# Side-chain choices in a minibinder against a hemerythrin-like protein

The target is a hemerythrin-like domain-containing protein from Nitrosomonadales, and the sequence shown may be one domain of it. The binding site is a helical surface where methionine, leucine and aromatic side chains lie among polar and charged ones.

Target sequence: MRLQWSDSLSIGNAQMDSDHRNLLGIMSTVEHALRSGNGQILSQTFQRLVDGVGIHFANEERLAKTIDLPFDNHRKMNLYLQQELEHMRIELDAKNGVWSDGAIEHFSHCLKNWMAAHIGRDERLLKPALTAQPYDLKP

Starting minibinder, 67 residues: SKEKELKKLKKFLKEYDKHVKEGGDPDEFLIKEFEKYNKNGIRSMLKGSYLFNVEYAKERIKELESQ

In silico complex, binder last:
């Protein structure tokens, strides 16, 4: 499964779309690092993903606050996703660059699925709220 | 084992579907499931993947049953 940016992923907010596009680009870099077997590059690119997810979730908080959107459950899901990414980072680092092809494929698949699920949750929560706002009538 | 994994996935989906059918928030169910795993202090992408993606659990069941 390959998850890449396309306009069909847009939720109609420039910052959220930019965050999602950036995260998908970083994930592509993580994918290549996983398959290269270079543990140093993998550690660096995975840290970029962790950092980018944190920035994106902070942007979601600001948006939700700005439009007075109830956000408690989404915040909890974001927290648990961040915890899982950190667990993945620690597990990959502990392998010290030695992992099986099966483990590589499974990590890659799970990471892509979690990102797709998160983008889907953002769409379900944010897109209706943004579409309902009168200010969002301009091109 | 594959049979043990299949049983866990089917139980998870059955409980998820019941929760949603009764009008529950899907994310609320997933949060509770994740909290059970988090209490044990041991996490792996293999064991936690379906908690964030119900469609992954469905795909995994089909894969296990198709052999």
């Amino acid at each position: 499964m390959r998850l890449q940016w396309s306009d069909s992923l847009s939720i109609g907010n420039a910052q959220m779309d930019s965050d999602h596009r950036n995260l998908l680009g970083i994930m592509s870099t993580v994918e290549h690092a996983l398959r290269s077997g270079n543990g140093q590059i993998l550690s660096q690119t995975f840290q970029r993903l962790v950092d980018g997810v944190g920035i994106h979730f902070a942007n979601e908080e600001r948006l939700a606050k700005t439009i007075d959107l109830p956000f408690d459950n989404h915040r909890k899901m974001n927290l648990y996703l961040q915890q899982e990414l950190e667990h993945m980072r620690i597990e990959l680092d502990a392998k010290n660059g030695v992992w099986s092809d099966g483990a590589i494929e499974h990590f890659s698949h799970c990471l892509k699925n979690w990102m797709a699920a998160h983008i889907g949750r953002d769409e379900r929560l944010l897109k209706p709220a943004l579409t309902a706002q009168p200010y969002d009538l301009k091109p | 084992s594959k049979e043990k994994e299949l049983k866990k996935l089917k139980k998870f989906l059955k409980e998820y579907d019941k929760h949603v059918k009764e009008g529950g928030d899907p994310d609320e169910f997933l949060i509770k499931e994740f909290e059970k795993y988090n209490k044990n202090g041991i996490r792996s992408m293999l064991k936690g993947s379906y908690l964030f993606n119900v469609e992954y659990a469905k795909e995994r069941i089909k894969e296990l049953e198709s052999q």

All structures here are models, and the effects on binding are computed estimates that no experiment has tested.

In the starting design, binder helix 2 lies against target M77 and Y80, while the preceding loop hydrogen-bonds to target N73. A loop after helix 2 and the start of helix 3 extend the interface toward target H106 and N113. Throughout, residues numbered 73 or higher belong to the target, and lower numbers belong to the binder. Each trial is compared with the parent sequence, the best design up to that point.

## Trial 1: L30V + M45E + L51A

L30V + M45E + L51A is disfavored by the calculation. In the parent, L30 on helix 2 rests against target M77, while loop residues M45 and L51 graze M88 and M77, respectively. The variant has no reliable pose, so any explanation is tentative. Shorter side chains may uncover M77, and glutamate may bring a charge into nonpolar surroundings.

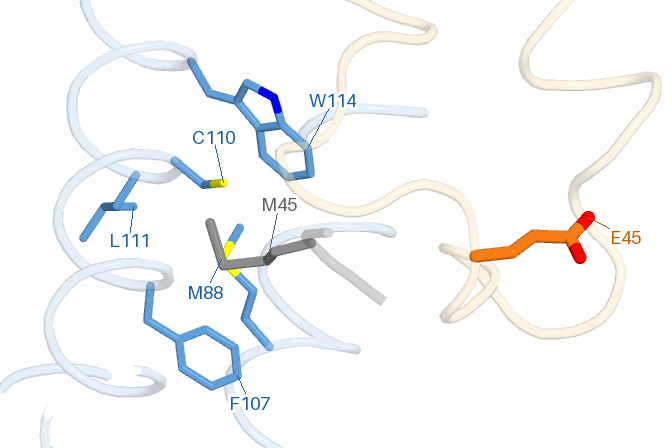
M45E with the variant laid onto the parent's pose, showing the old side chain in gray, the new one in orange and target M88, F107, C110 and W114 in blue. Here and below, any dashes link polar atoms that lie close in one sampled model; the text counts only contacts that most of the models share.

## Trial 2: R43Q + L46Y

The calculation is essentially indifferent to R43Q + L46Y. Both sit in the loop after helix 2. Tyrosine keeps leucine's contact with target H106, reaches C110 and hydrogen-bonds to E91, while glutamine gives up arginine's marginal contact with E84 and H87. The added contacts bring no net predicted benefit, and the parent sequence stays.

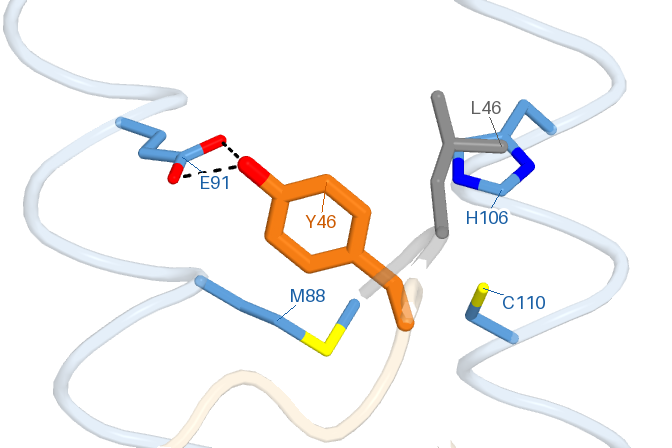
L46Y beside target M88, E91, H106 and C110.

## Trial 3: F34I + F52Y

F34I + F52Y is favored and becomes the parent sequence. On helix 2, position 34 moves its packing from target Y80 and E84 to M77 and Y80. In the loop, Y52 keeps phenylalanine's contacts with Y80, L81 and E84, though not M77. A branched aliphatic side chain plausibly suits the methionine, and a more polar ring may suit the neighborhood of E84, but neither mutation is tested alone.

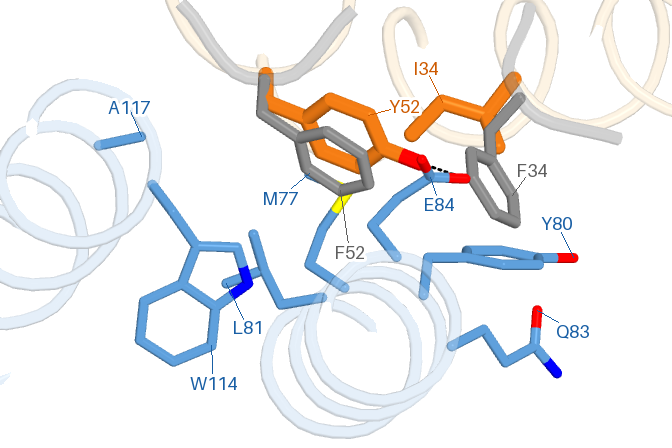
F52Y and F34I with target M77, Y80, L81 and E84.

## Trial 4: L46D + V54P

The calculation favors L46D + V54P, and both mutations are carried forward. Loop residue L46 lay against target H106, whereas aspartate only brushes H106 and C110. Proline, at the start of helix 3, grazes R124 where valine had no lasting contact.

Elsewhere, S44 gains a hydrogen bond to target E84, and M45 and S49 settle against N113. The D27–M77 and Y52–E84 contacts and the N53–N113 hydrogen bond disappear. Since the new side chains touch so little, the benefit may come from reshaping the loop.

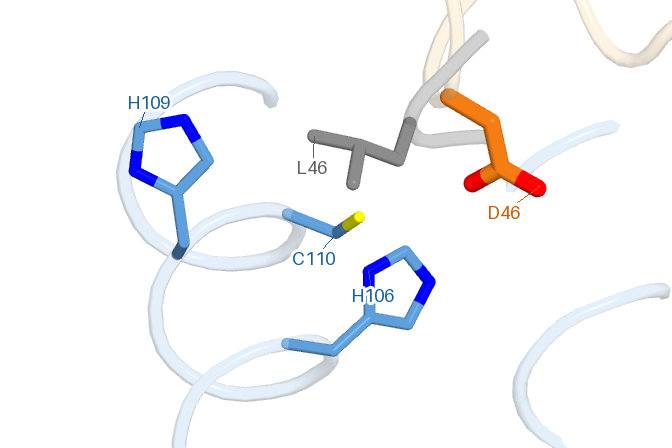
L46D near target H106, H109 and C110.

## Trial 5: M45I + L51M

M45I + L51M is disfavored. Loop position 45 keeps target E84 but trades N113 and W114 for M88, F107 and C110, while position 51 still only skims M77. D27 gains a salt bridge to R124, but S44 loses a hydrogen bond to E84 and Y56 leaves A116. One possible cost is that isoleucine vacates the surface around W114.

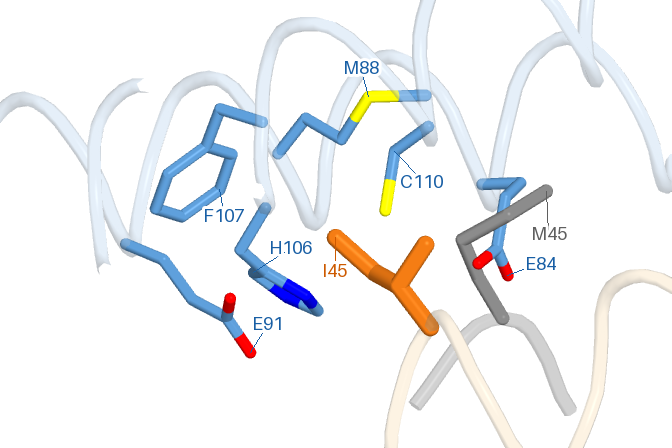
M45I with the old binder laid onto the new pose, near target E84, M88, F107 and C110.

## Trial 6: D25E + D27N

The calculation strongly disfavors D25E + D27N. In the parent, loop residue D25 hydrogen-bonds to target N73, and D27 on helix 2 touches N73 and forms a salt bridge with R121. The variant cannot be placed with confidence. Both mutations look conservative, yet extra length could misalign the hydrogen bond, and a neutral amide cannot form a salt bridge.

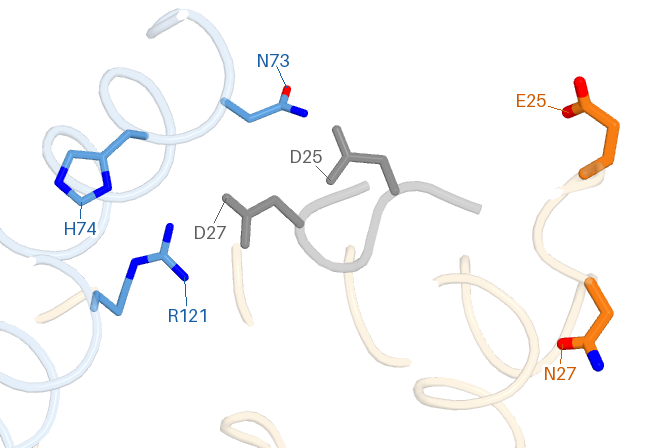
D27N and D25E with the variant laid onto the parent's pose, beside target N73, H74 and R121.

## Trial 7: I31T + R43K

I31T + R43K is disfavored, and the binder adopts a different pose. On helix 2, I31 covered target N73, K76 and M77, whereas the smaller, polar threonine makes no stable contact. Loop residue R43 paired with E84 and leaned on H87, but lysine ends up against M77. Retaining the positive charge does not preserve the arrangement, although lost packing at 31 could equally explain the move.

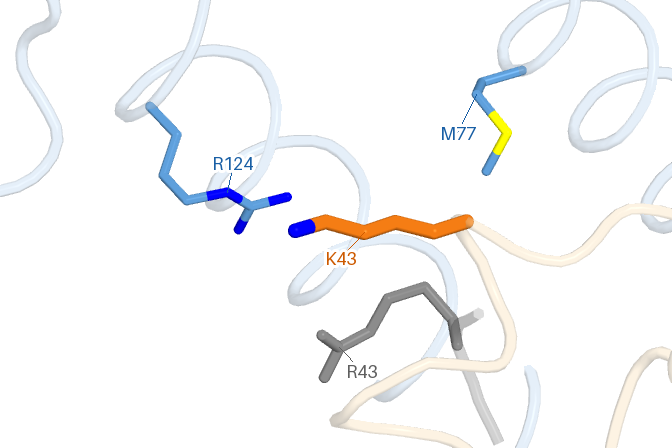
R43K with the old binder laid onto the new pose, showing target M77 and R124.

## Trial 8: G23N + R43D + Y52T

G23N + R43D + Y52T is strongly disfavored. All are loop positions, and 23 stays off the target before and after. Aspartate at 43 loses the salt bridge to target E84, which it may repel. Threonine at 52 loses the ring's packing against M77, Y80 and L81. The pose shifts, and M45 and S49 leave N113, suggesting that the loop has lost its support.

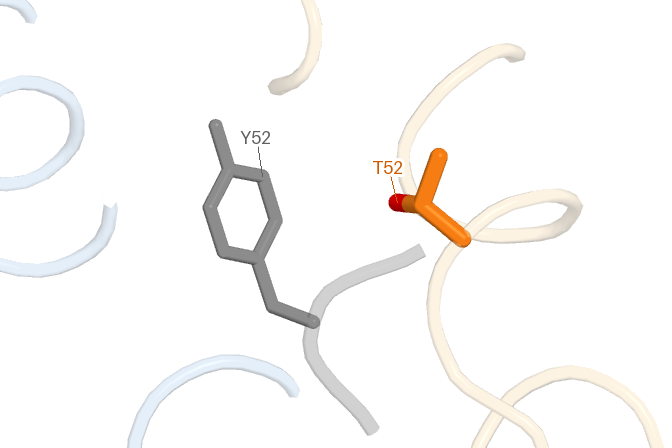
Y52T with the old binder laid onto the new pose and no target residue near enough to draw.

## Trial 9: L30M + M45L

The calculation disfavors L30M + M45L by a wide margin. Position 30 on helix 2 still meets target M77. In the loop, M45 reached E84, N113 and W114, but leucine only grazes E84, and the S44–E84 hydrogen bond and S49–N113 contact are lost. Leucine's branched end may fit poorly where a flexible methionine lay, though a cost from L30M cannot be excluded.

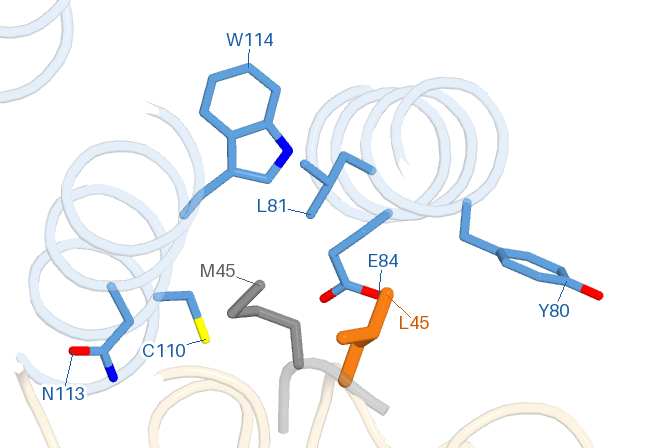
M45L among target L81, E84, N113 and W114.

## Trial 10: E35F + S44K

E35F + S44K is strongly disfavored and yields no dependable pose. In the parent, E35 on helix 2 lies against target Y80 and hydrogen-bonds to it, while loop residue S44 bonds to E84 through backbone and side chain. Phenylalanine cannot replace glutamate's hydrogen bond. Lysine complements E84 in charge, but may be too long for serine's place.

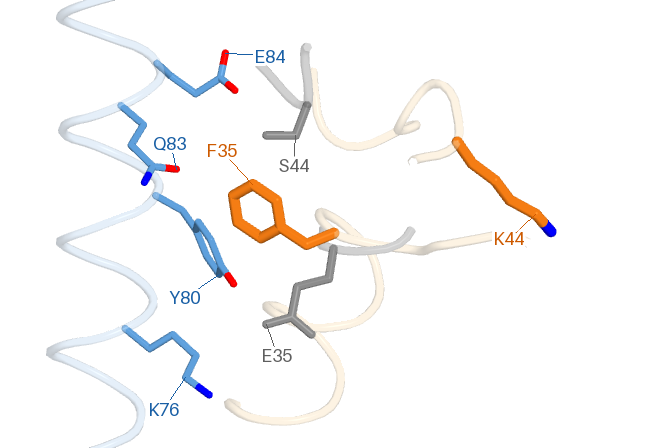
E35F and S44K with the variant laid onto the parent's pose, near target K76, Y80, Q83 and E84.

## Trial 11: D25T + S44G + N53L

The calculation weighs heavily against D25T + S44G + N53L. Among these loop positions, 25 loses its hydrogen bond to target N73, 44 loses its bonds to E84, and 53 keeps its packing against A117. The missing polar contacts are a likely cost, and glycine may also loosen the loop.

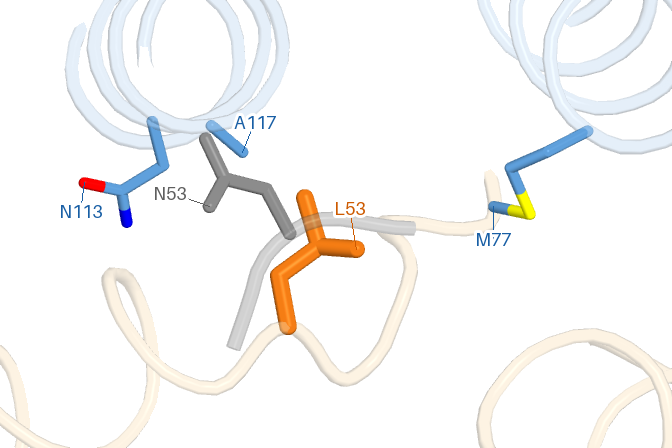
N53L with the old binder laid onto the new pose, beside target M77, N113 and A117.

## Trial 12: E35D + P54W

E35D + P54W is disfavored. The shorter acid on helix 2 still hydrogen-bonds to target Y80 but no longer packs against it. Tryptophan on helix 3 finds no steady partner where proline grazed R124. M45 also leaves N113 and W114, and S49 leaves N113, which would fit a role for proline in shaping the preceding loop.

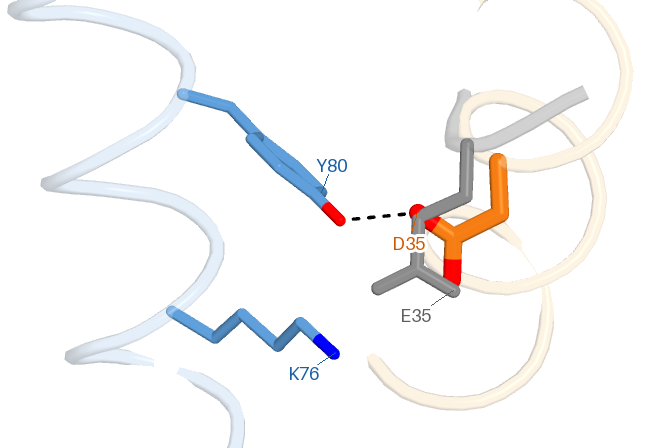
E35D next to target K76 and Y80.

## Trial 13: I34F + R43N + Y52F

I34F + R43N + Y52F comes out strongly disfavored. On helix 2, F34 keeps target Y80 but loses M77. In the loop, N43 loses E84 and H87, and F52 loses M77, Y80 and L81. Phenylalanine at 52 packed well in the starting design, so its detachment here probably reflects the combination more than the missing hydroxyl alone.

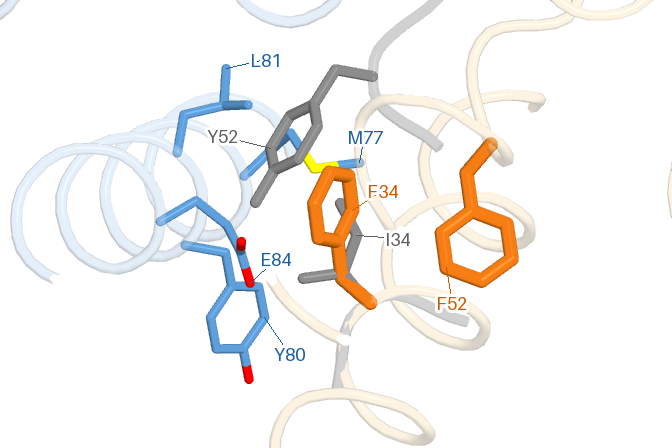
Y52F and I34F with the old binder laid onto the new pose, against target M77, Y80, L81 and E84.

## Trial 14: I34F + R43D + A57L

The calculation strongly disfavors I34F + R43D + A57L. F34 meets target Y80 and Q83 instead of M77 and Y80, D43 loses arginine's contacts, and position 57 on helix 3 remains off the interface. The pose shifts, costing E35 its packing against Y80 and S44 a hydrogen bond to E84. As in trial 13, the effects of a ring at 34 and of losing arginine cannot be separated.

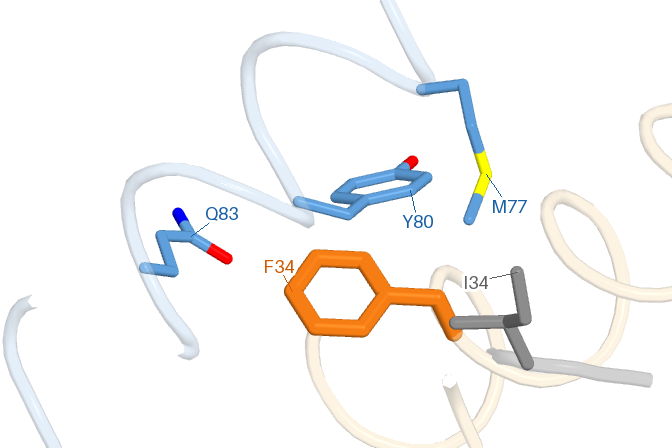
I34F with target M77, Y80 and Q83.

## Trial 15: E28R + L30Q + M45L

E28R + L30Q + M45L is disfavored by a large margin. On helix 2, position 28 still skims target N73 and position 30 still meets M77, though now with a polar amide. L45 lies against M88 and F107 instead of E84, N113 and W114, while S44 loses a hydrogen bond to E84. A poorer match to M77 and a disturbed loop may both contribute.

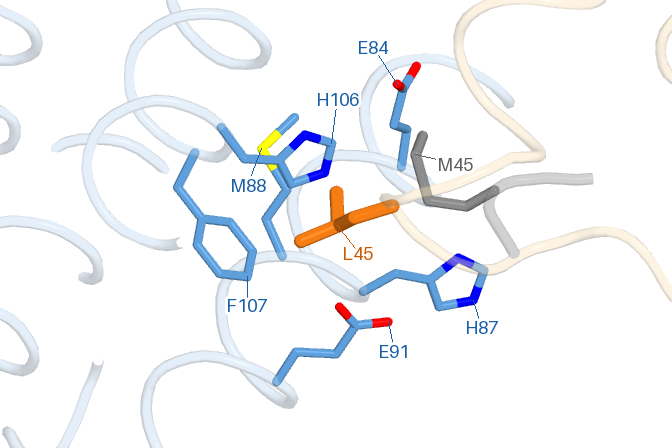
M45L with the old binder laid onto the new pose, near target E84, H87, M88 and F107.

## Trial 16: M45I + S49M + Y56A

M45I + S49M + Y56A is strongly favored and becomes the parent sequence. In the loop, I45 leaves target N113 and W114, packs against E84, H87 and M88, and makes backbone hydrogen bonds to E84 and H106. Where S49 touched N113, methionine reaches E84, C110 and W114. On helix 3, alanine gives up tyrosine's packing against A116 and A117 and its hydrogen bonds to their backbone, and merely brushes N113.

M45I was part of a disfavored pair in trial 5, so context matters. A reasonable inference is that M49 fills the space by W114 that position 45 vacates, while the small A56 may let the loop settle. The gain comes despite D46 now lying near the like-charged E91.

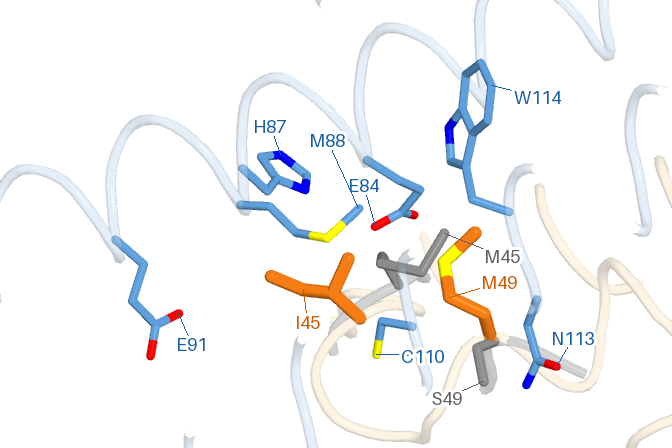
M45I and S49M with the old binder laid onto the new pose, among target E84, H87, M88, C110 and W114.

## Trial 17: D25F + D46E

The calculation strongly disfavors D25F + D46E. Phenylalanine loses the loop's hydrogen bond to target N73. Glutamate at 46 no longer sits close to E91 and just touches H106, but the I45–H106 and G48–N113 backbone hydrogen bonds disappear. Any relief of charge repulsion seems to be outweighed by these losses.

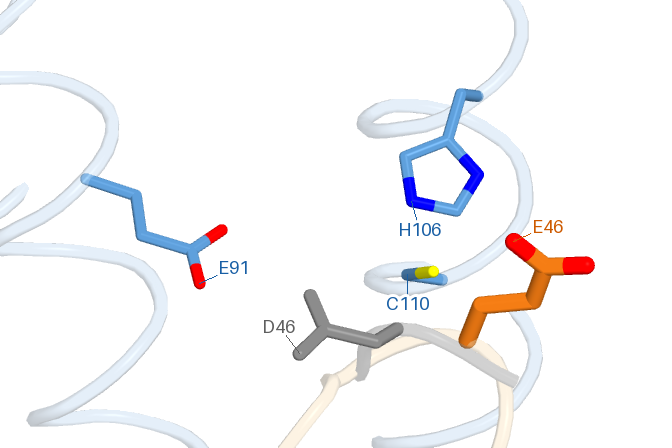
D46E near target E91, H106 and C110.

## Trial 18: D25S + E28W

D25S + E28W is disfavored. Serine only grazes target N73 where aspartate hydrogen-bonded to it, and tryptophan on helix 2 is as marginal a partner for N73 as glutamate was. The lost bond is the simplest explanation, since serine may lack the reach or charge to maintain it.

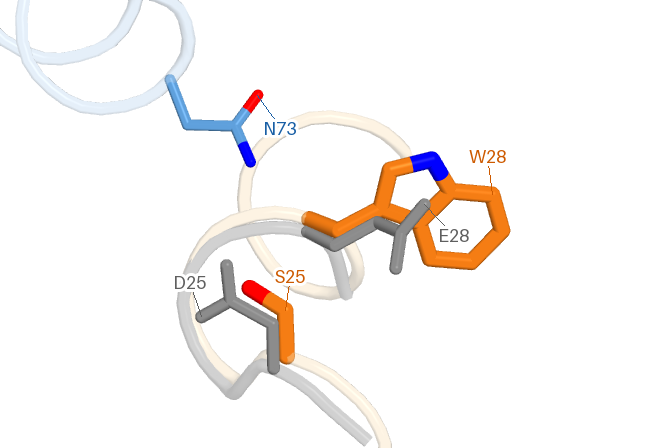
D25S and E28W beside target N73.

## The resulting design and what the target wants

The best design comes from trial 16 and carries F34I + M45I + L46D + S49M + F52Y + V54P + Y56A. The calculation strongly favors it over the start and predicts its interface with confidence.

Final sequence: SKEKELKKLKKFLKEYDKHVKEGGDPDEFLIKEIEKYNKNGIRSIDKGMYLYNPEAAKERIKELESQ

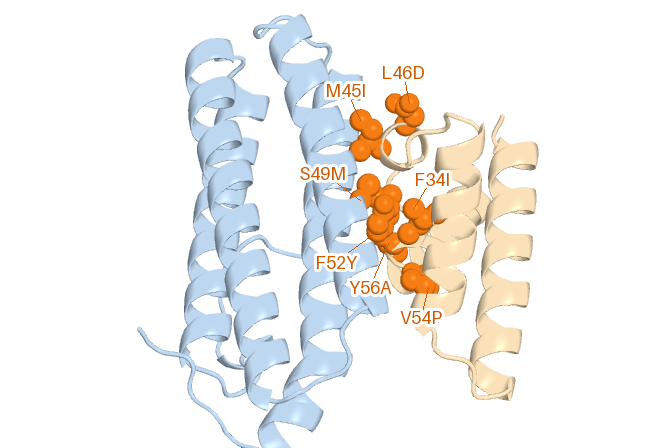
The final complex, with the target in pale blue, the binder in pale orange and side chains that differ from the start as orange spheres.

Every trial combines mutations, so preferences at single positions are inferred. Along helix 2, the predictions favor aliphatic L30, I31 and I34 around target M77, with E35 long enough to both pack against and hydrogen-bond to Y80. They also favor short acids at 25, bonded to N73, and at 27, beside R121. Every variant that replaces D25 is disfavored.

In the following loop, the predictions favor arginine at 43, which lies against target H87 and pairs with an acid, E91 in the final model. A small polar S44 sits at E84, and I45 against H87 and M88 works alongside M49 against C110 and W114. The G48 backbone and Y50 bond to N113 and H109, respectively, while the ring of Y52 covers M77, Y80, L81 and E84. P54 and A56 accompany the gains without carrying the interface.

The predictions argue against combinations that put polar side chains at 30 or 31, leucine at 45 or a small residue at 52, and against those that remove R43 or disturb the hydrogen bonds to target N73 and E84. They suggest treating the loop as a unit, with positions 45 and 49 chosen together.